Designing a minibinder for a SAP domain-containing protein from Pleosporomycetidae

The target sequence: MENVAPQPEPQPGPQPDFQRLTGALQDIATEYEKLVNLPPIAESAAIMQHIQEMQRQIQQTRTDITTDRRVTEYNSIARIQNSSVRKSDTPLTALRDYTTNADIPGFPATSAHLSNMSGPALDNVLTALGLPTNGSTEEKEKELRFYIGLKDPY

The starting binder, 72 residues long: SVEAWRAARRLARAGVPRQAVYRFYDRLARPLLVRRKMREIRESLKELLRRILRAFGVSEREARRIVREVFA

Co-folded model of the target and the binder:
């Protein structure tokens, strides 16, 4: 897939186009190679270092966007699985950290465990999911329940 | 962001299906993050072009003007 992140509908203003970005950097690299054909330039070493750092920066950004897509897909499936949970002791499918796709330490194993989480424990999980941590412990629990796909008990 | 999450929760209370609410929130947060990273790359590209122009003998004032025009 040439585009790294699937974007739904267009948003106001221009959207990222990584193919154009890659092309622009290739054009810069092509012109950089021509710099070796000029008389010595005081900035030539600094320009080479800057190009190399930008190449690393772009590769990391491409990796980050791939990770974002993978975790979005994983967490969507986990929410669907959790939407069928009806009992407080049924194991939950853990969601993953939205920036790293890693397991979230302290993610609740069951709805009952979620009900017993402290404010700080909730903050850690909410932060890993990209959710706000303001509000009471009760509000935090409610927001976490909603985001992970749990429905109201029967 | 607090505002984005609260908007998503209002949509859920108004009856928007949960899967659409989750997609809405994830889309809002992720475009903002991607835009920040792309802005950082864009600013680095501007600085690279400025350095190259200065190395070719373009004055600082003209280099900055050209960068503005290229990235307008």
């Amino acid at each position: 897939m040439e585009n790294v992140a699937p974007q739904p509908e267009p948003q106001p203003g221009p959207q990222p186009d990584f193919q154009r970005l890659t092309g622009a950097l290739q054009d810069i690299a092509t012109e950089y190679e021509k710099l070796v054909n000029l008389p010595p330039i005081a900035e030539s070493a600094a320009i080479m270092q800057h190009i190399q750092e930008m190449q690393r920066q772009i590769q990391q950004t491409r990796t980050d966007i791939t990770t974002d897509r993978r975790v979005t897909e994983y967490n969507s499936i986990a929410r669907i699985q959790n939407s069928s949970v009806r009992k407080s002791d049924t194991p939950l499918t853990a969601l993953r950290d939205y920036t790293t796709n890693a397991d979230i330490p302290g993610f609740p194993a069951t709805s009952a465990h979620l009900s017993n989480m402290s404010g700080p424990a909730l903050d850690n999980v909410l932060t890993a999911l990209g959710l706000p941590t303001n509000g009471s412990t009760e509000e935090k629990e409610k927001e976490l329940r909603f985001y992970i796909g749990l429905k109201d008990p029967y | 962001s607090v505002e984005a999450w609260r908007a998503a929760r209002r949509l859920a209370r108004a009856g928007v299906p949960r899967q659409a609410v989750y997609r809405f929130y994830d889309r809002l947060a992720r475009p903002l993050l991607v835009r920040r990273k792309m802005r950082e790359i864009r600013e680095s590209l501007k600085e690279l072009l400025r350095r190259i122009l200065r190395a070719f003998g373009v004055s600082e004032r003209e280099a900055r003007r050209i960068v503005r025009e290229v990235f307008a």

The binder's first helix and the beginning of its second lay against a target patch around Glu143, Phe146 and Tyr147. The second helix then ran past the target's Arg79, Asp68 and Asp64 toward Met54 and His50. Every structure and binding outcome here was computed, with no experiment behind it. Each mutant was built on the best design so far, the baseline, and compared with it.

1. I'd call arginine in place of Trp5 a predicted loser for binding. The tryptophan had touched the target's Leu131, Pro132, Glu143, Phe146 and Tyr147. Arginine made a salt bridge to Glu143 and a hydrogen bond to Asn134 but gave up the leucine and the aromatic rings, suggesting that broad nonpolar contact mattered more here than charge pairing.

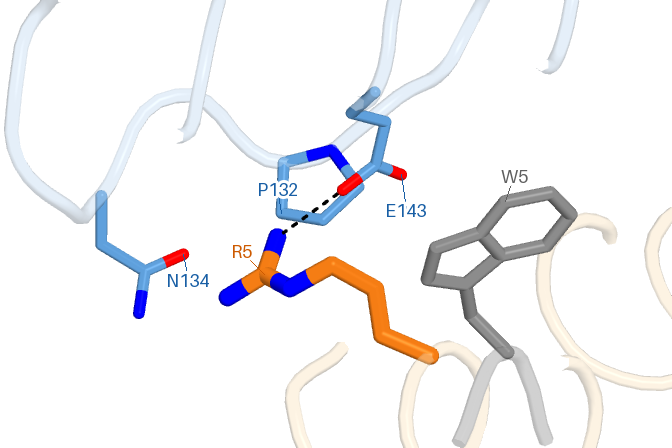
Arginine (orange, new) in place of Trp5 (gray, old binder overlaid on the new pose), with the target's Pro132, Asn134 and Glu143 in blue. Each close-up shows one of several predicted models, with close polar atoms joined by dashes; a bond that most other predictions lack is treated as absent in the text.

2. Against the baseline, glutamine in place of Arg18, glutamate in place of Arg35 and lysine in place of Arg51 raised predicted affinity. Gln18 kept the arginine's contacts with the target's Phe146 and Leu150 backbone, and Glu35 made no lasting contact. Lys51 hydrogen-bonded to the target's His50, which arginine had only grazed. No substitution could be credited alone, and all three entered the baseline.

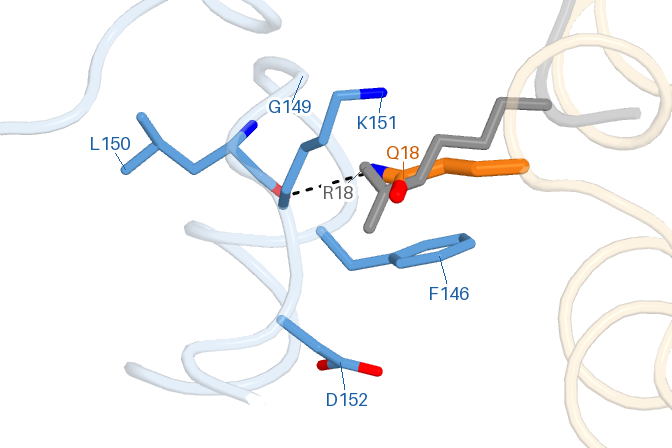
Glutamine in place of Arg18, with the target's Phe146, Leu150 and Lys151.

3. According to the prediction, the mutant with alanine in place of Val2, arginine in place of Gln18 and tyrosine in place of Arg27 bound worse than the baseline. Ala2 still met the target's Pro132, and Arg18 added contact with Lys151. Tyr27 traded a salt bridge to the target's Glu9 for contact with Pro10. That lost bridge, or the like charges of Arg18 and Lys151, may have hurt.

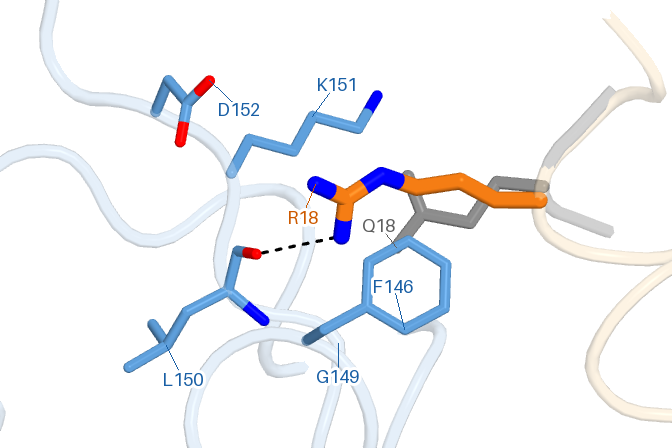
Arginine in place of Gln18, with the target's Phe146, Leu150 and Lys151.

4. Modelling alanine in place of Val2, leucine in place of Lys51 and glutamate in place of Phe56 suggested essentially unchanged binding. Ala2 slipped off the target's Pro132, and Leu51 touched His50 without a hydrogen bond. Glu56 exchanged nonpolar contact with the target's Leu35 and Ile41 for a hydrogen bond to Tyr32. These outlying positions seemed forgiving, though gains and losses could have cancelled.

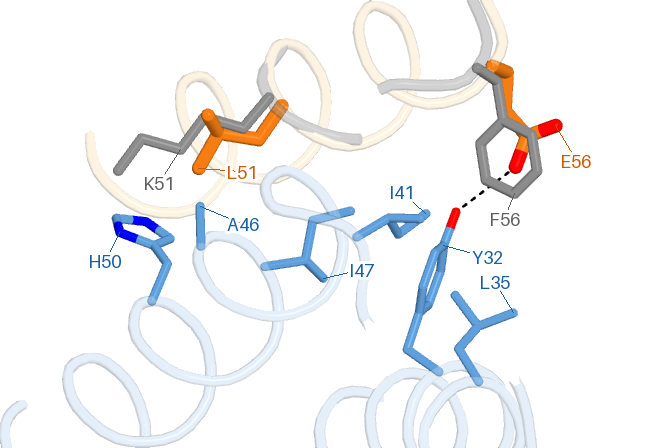
Leucine in place of Lys51 and glutamate in place of Phe56, with the target's Tyr32, Leu35, Ile41 and His50.

5. With leucine in place of Lys51 alone, what we got was no real shift in predicted binding. Leucine again rested against the target's His50, while the binder's Ser44 switched its side-chain hydrogen bond from His50 to Gln57. The lysine's hydrogen bond therefore looked dispensable.

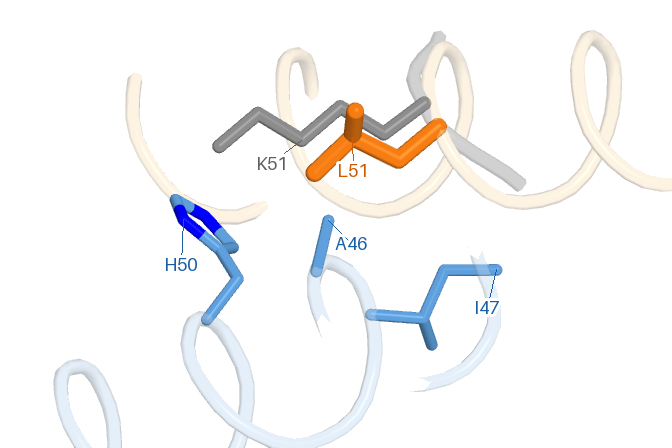
Leucine in place of Lys51, with the target's Ala46, Ile47 and His50.

6. Introducing phenylalanine in place of Val21, glutamate in place of Asp26 and tyrosine in place of Arg27 sharply lowered predicted binding. Phe21 lost the valine's contact with the target's Phe146, perhaps because the ring did not fit. Glu26 kept the salt bridge to Arg79 and hydrogen-bonded to Tyr147 but left Thr72, and Tyr27 lost the bridge to Glu9. Any of these could have contributed.

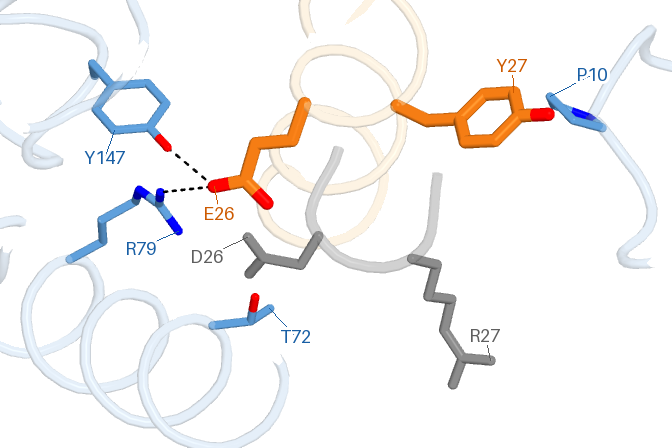
Glutamate in place of Asp26 and tyrosine in place of Arg27, old binder overlaid on the new pose, with the target's Pro10, Thr72, Arg79 and Tyr147.

7. I'd call lysine in place of Pro31 a big predicted winner for binding. Neither residue made a lasting target contact. Proline lacks a backbone amide hydrogen and tends to bend helices, so its removal may have let the second helix seat better. Far away, the binder's Ser1 gained contact with the target's Tyr98 and Gly130, and Val2 with Leu131. This mutant became the baseline.

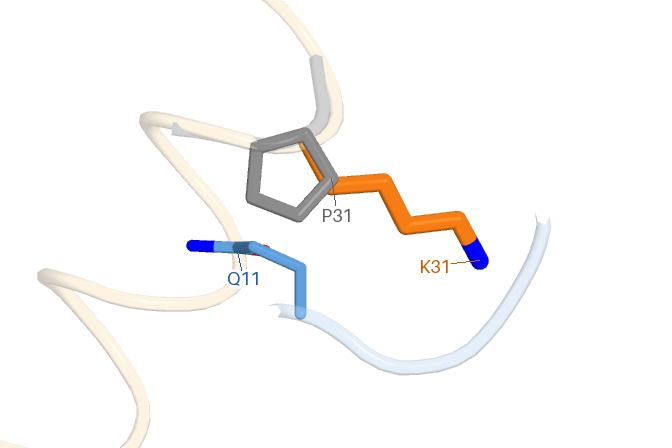
Lysine in place of Pro31, with the target's Gln11.

8. Relative to that baseline, tryptophan in place of Gln18, phenylalanine in place of Arg27 and threonine in place of Leu48 greatly lowered predicted affinity. Trp18 touched the target's Ser83, abandoning Phe146 and the hydrogen bond to Leu150. Position 27 had no lasting contact before or after. Thr48 kept the leucine's partners and hydrogen-bonded to His50, but put a smaller, polar group against the target's Ile51 and Met54. Positions 18 and 48 were both plausible causes.

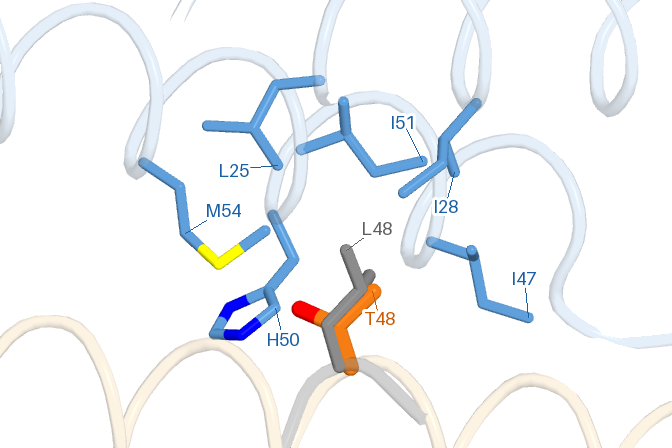
Threonine in place of Leu48, with the target's His50, Ile51 and Met54.

9. The mutant with leucine in place of Arg9 was predicted to bind much as the baseline did. The salt bridge to the target's Glu143 disappeared, but leucine stayed against Glu143 and Phe146 and reached Tyr154. Nonpolar contact apparently served as well as the charge pair.

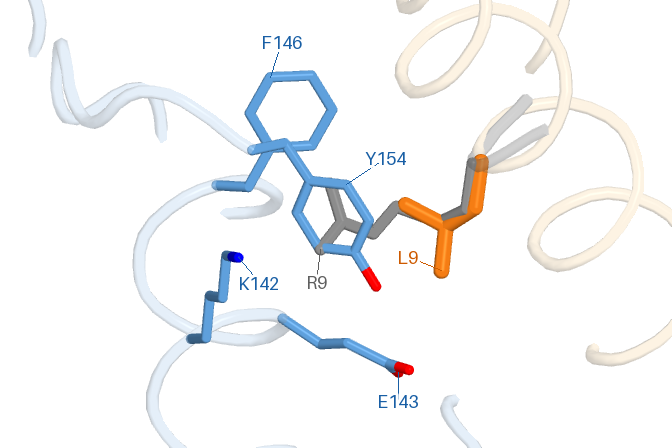
Leucine in place of Arg9, with the target's Glu143, Phe146 and Tyr154.

10. Evaluating lysine in place of Arg27, phenylalanine in place of Arg30 and lysine in place of Glu47 suggested little change in modelled binding. Lys27 remained without a firm partner, and Lys47 only brushed the target's His50, which glutamate had rested against. Phe30 gave up the salt bridge to Asp68 and lay against Ile65 and Arg69, which may have compensated.

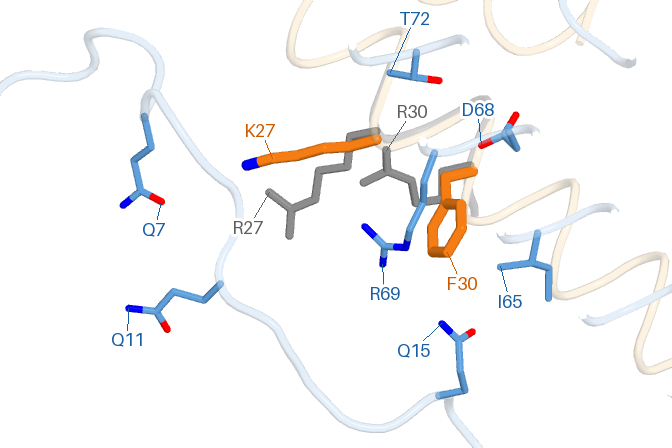
Phenylalanine in place of Arg30 and lysine in place of Arg27, with the target's Ile65, Asp68 and Arg69.

11. With tyrosine in place of Gln19, leucine in place of Tyr25 and histidine in place of Asp26, we got a steep decline in predicted binding. Position 19 had little target contact either way. Leu25 still touched the target's Tyr147 but could not hydrogen-bond to it, and His26 reduced the Arg79 salt bridge to a hydrogen bond. Weakening these neighbouring polar links probably mattered, though neither was tested alone.

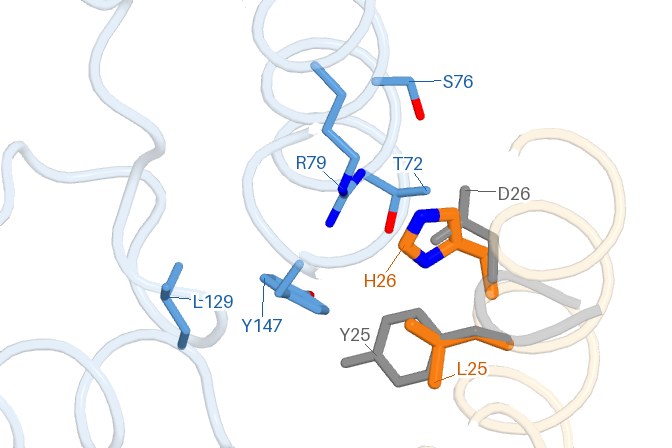
Histidine in place of Asp26 and leucine in place of Tyr25, with the target's Thr72, Arg79 and Tyr147.

12. Introducing methionine in place of Ser1, aspartate in place of Val2 and serine in place of Arg30 left predicted binding intact. Met1 and Asp2 stayed near the target's Tyr98 and Pro132, respectively, but lost the hydrogen bonds to the Gly130 backbone. Ser30 replaced the Asp68 salt bridge with a hydrogen bond. Neither the binder's tip nor this charge pair seemed essential.

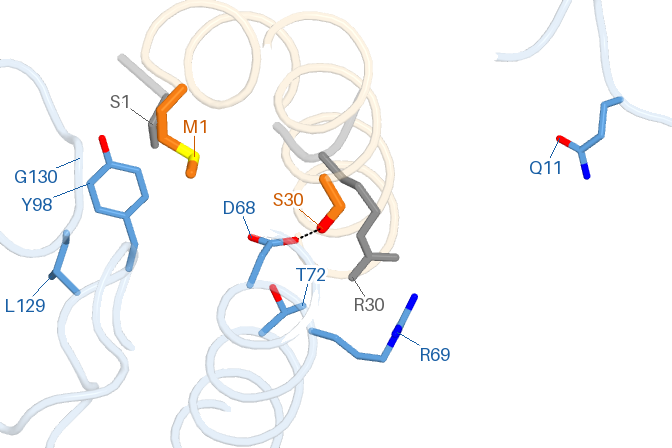
Methionine in place of Ser1 and serine in place of Arg30, with the target's Asp68, Tyr98 and Gly130.

13. I'd call aspartate in place of Val2, serine in place of Arg30 and leucine in place of Lys51 neutral for predicted binding. Ser30 again hydrogen-bonded to the target's Asp68, and Leu51 touched His50. Asp2 kept only Pro132, and the binder's Ser1 let go of Tyr98 and Gly130. So the tip contacts that had arrived with Lys31 probably did not explain its benefit.

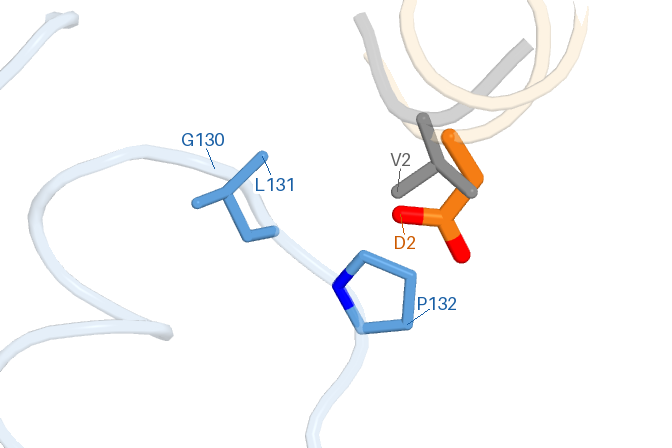
Aspartate in place of Val2, with the target's Gly130, Leu131 and Pro132.

14. Lysine in place of Arg42 kept predicted affinity at about baseline. Arginine had only skimmed the target's Met1, and lysine made no lasting contact. The substitution preserved the charge and had little interface to disturb.

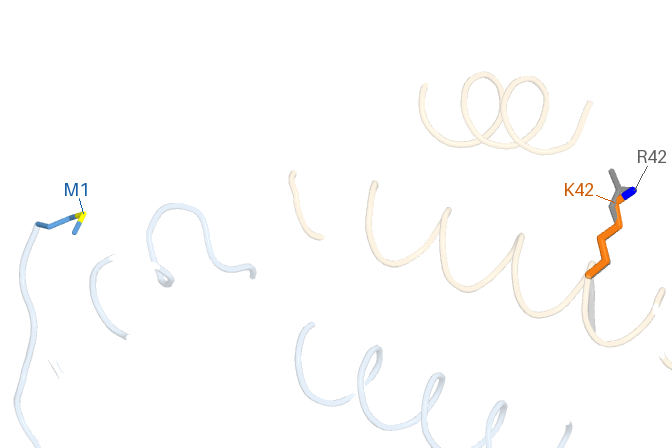
Lysine in place of Arg42, with the target's Met1.

15. According to the prediction, the mutant with tyrosine in place of Val34, lysine in place of Arg42 and serine in place of Ala55 bound about as well as the baseline. Tyr34 kept the target's Pro16 but lost Ile65, and Lys42 again had no partner. Ser55 hydrogen-bonded to Tyr32, where alanine had made only glancing contacts. There seemed to be room for a ring at position 34, with no evident reward.

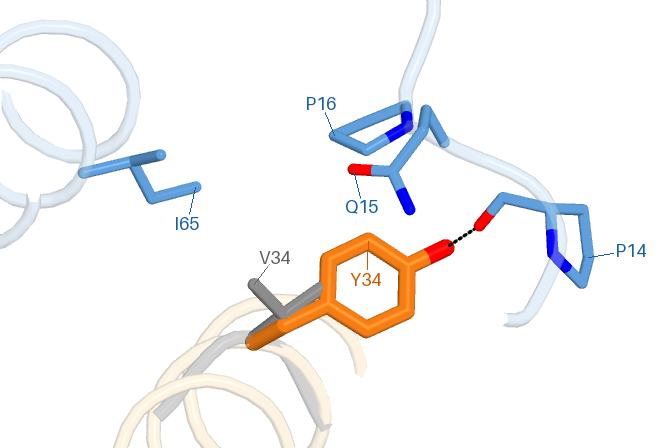
Tyrosine in place of Val34, with the target's Pro16 and Ile65.

16. Modelling isoleucine in place of Arg9 suggested essentially unchanged binding. Isoleucine left the target's Glu143 altogether and lay against Phe146 and Tyr154. Arginine, leucine and isoleucine all reached Phe146, which may have been this position's main job.

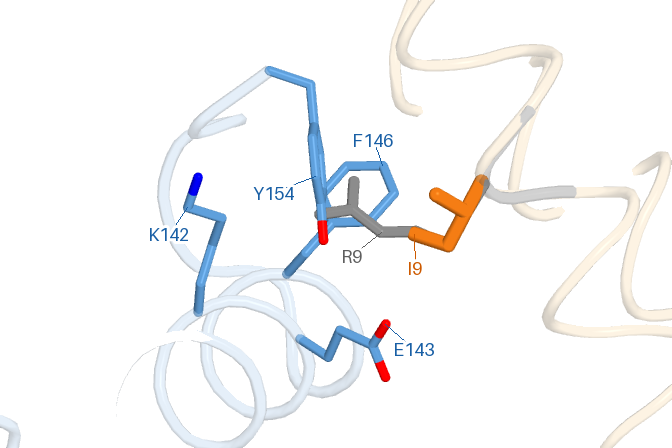
Isoleucine in place of Arg9, with the target's Glu143, Phe146 and Tyr154.

17. Asparagine in place of Ser1, phenylalanine in place of Tyr22 and threonine in place of Ile41 gave a large decline in predicted binding. Asn1 kept the serine's contacts and added a hydrogen bond to the target's Leu129 backbone. Phe22 kept the ring contacts but, lacking a hydroxyl, lost the hydrogen bonds to the backbone of Phe146 and Gly149. Thr41 swapped snug contact with Gln57 and Thr61 for a hydrogen bond to Thr61, and the binder's Ser44 lost its bonds to His50. I suspected positions 22 and 41 but could not separate them.

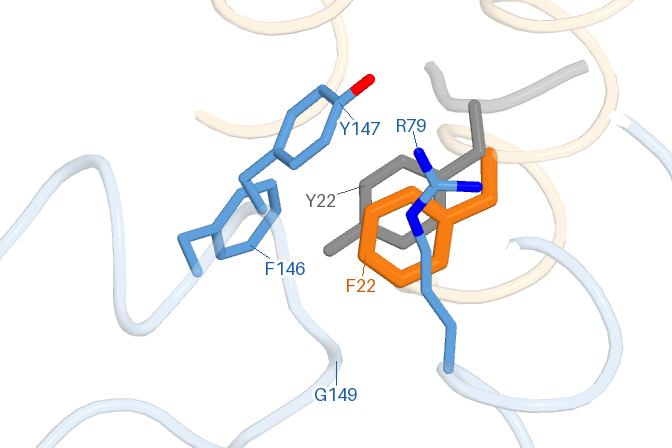
Phenylalanine in place of Tyr22, with the target's Arg79, Phe146, Tyr147 and Gly149.

18. Introducing histidine in place of Arg30 left predicted binding about where it was. Histidine hydrogen-bonded to the target's Asp68 and touched Arg69. As with serine and phenylalanine, the salt bridge seemed unnecessary.

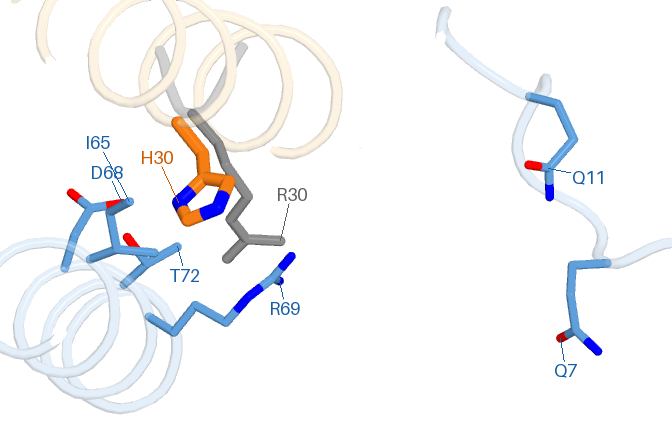
Histidine in place of Arg30, with the target's Asp68 and Arg69.

The best design was mutant 7, carrying Gln18, Lys31, Glu35 and Lys51. It was predicted to bind far better than the start, with a confidently modelled interface.

Its sequence: SVEAWRAARRLARAGVPQQAVYRFYDRLARKLLVERKMREIRESLKELLRKILRAFGVSEREARRIVREVFA

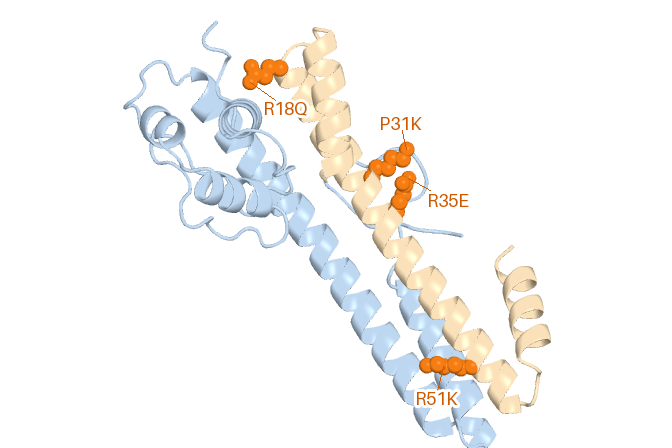
The final complex, target pale blue and binder pale orange, with the side chains that differ from the start as orange spheres.

So what did this target want? The predictions favored nonpolar cover for its Phe146 and Tyr147, supplied by the binder's Trp5, Ala12, Val21, Tyr22 and Tyr25. They also favored polar links nearby: binder Gln18 and Tyr22 to the target's backbone, Tyr25 to Tyr147, and Asp26 to Arg79. Farther along, they favored nonpolar binder residues, Ile41 against Gln57 and Thr61, and Leu48 against Ile51 and Met54. Of these positions, only Trp5 was changed alone, and Ala12 was never varied, so the rest remained inferences.

Binder position 9 accepted arginine or a branched nonpolar side chain, and positions 2, 30 and 51 were permissive, so their polar contacts seemed optional. The predictions argued most directly against arginine at position 5 and against proline at 31, where lysine did far better without a lasting target contact. More tentatively, they discouraged large rings at 18 and 21, losing the hydroxyls at 22 and 25, replacing Asp26, and threonine at 41 or 48.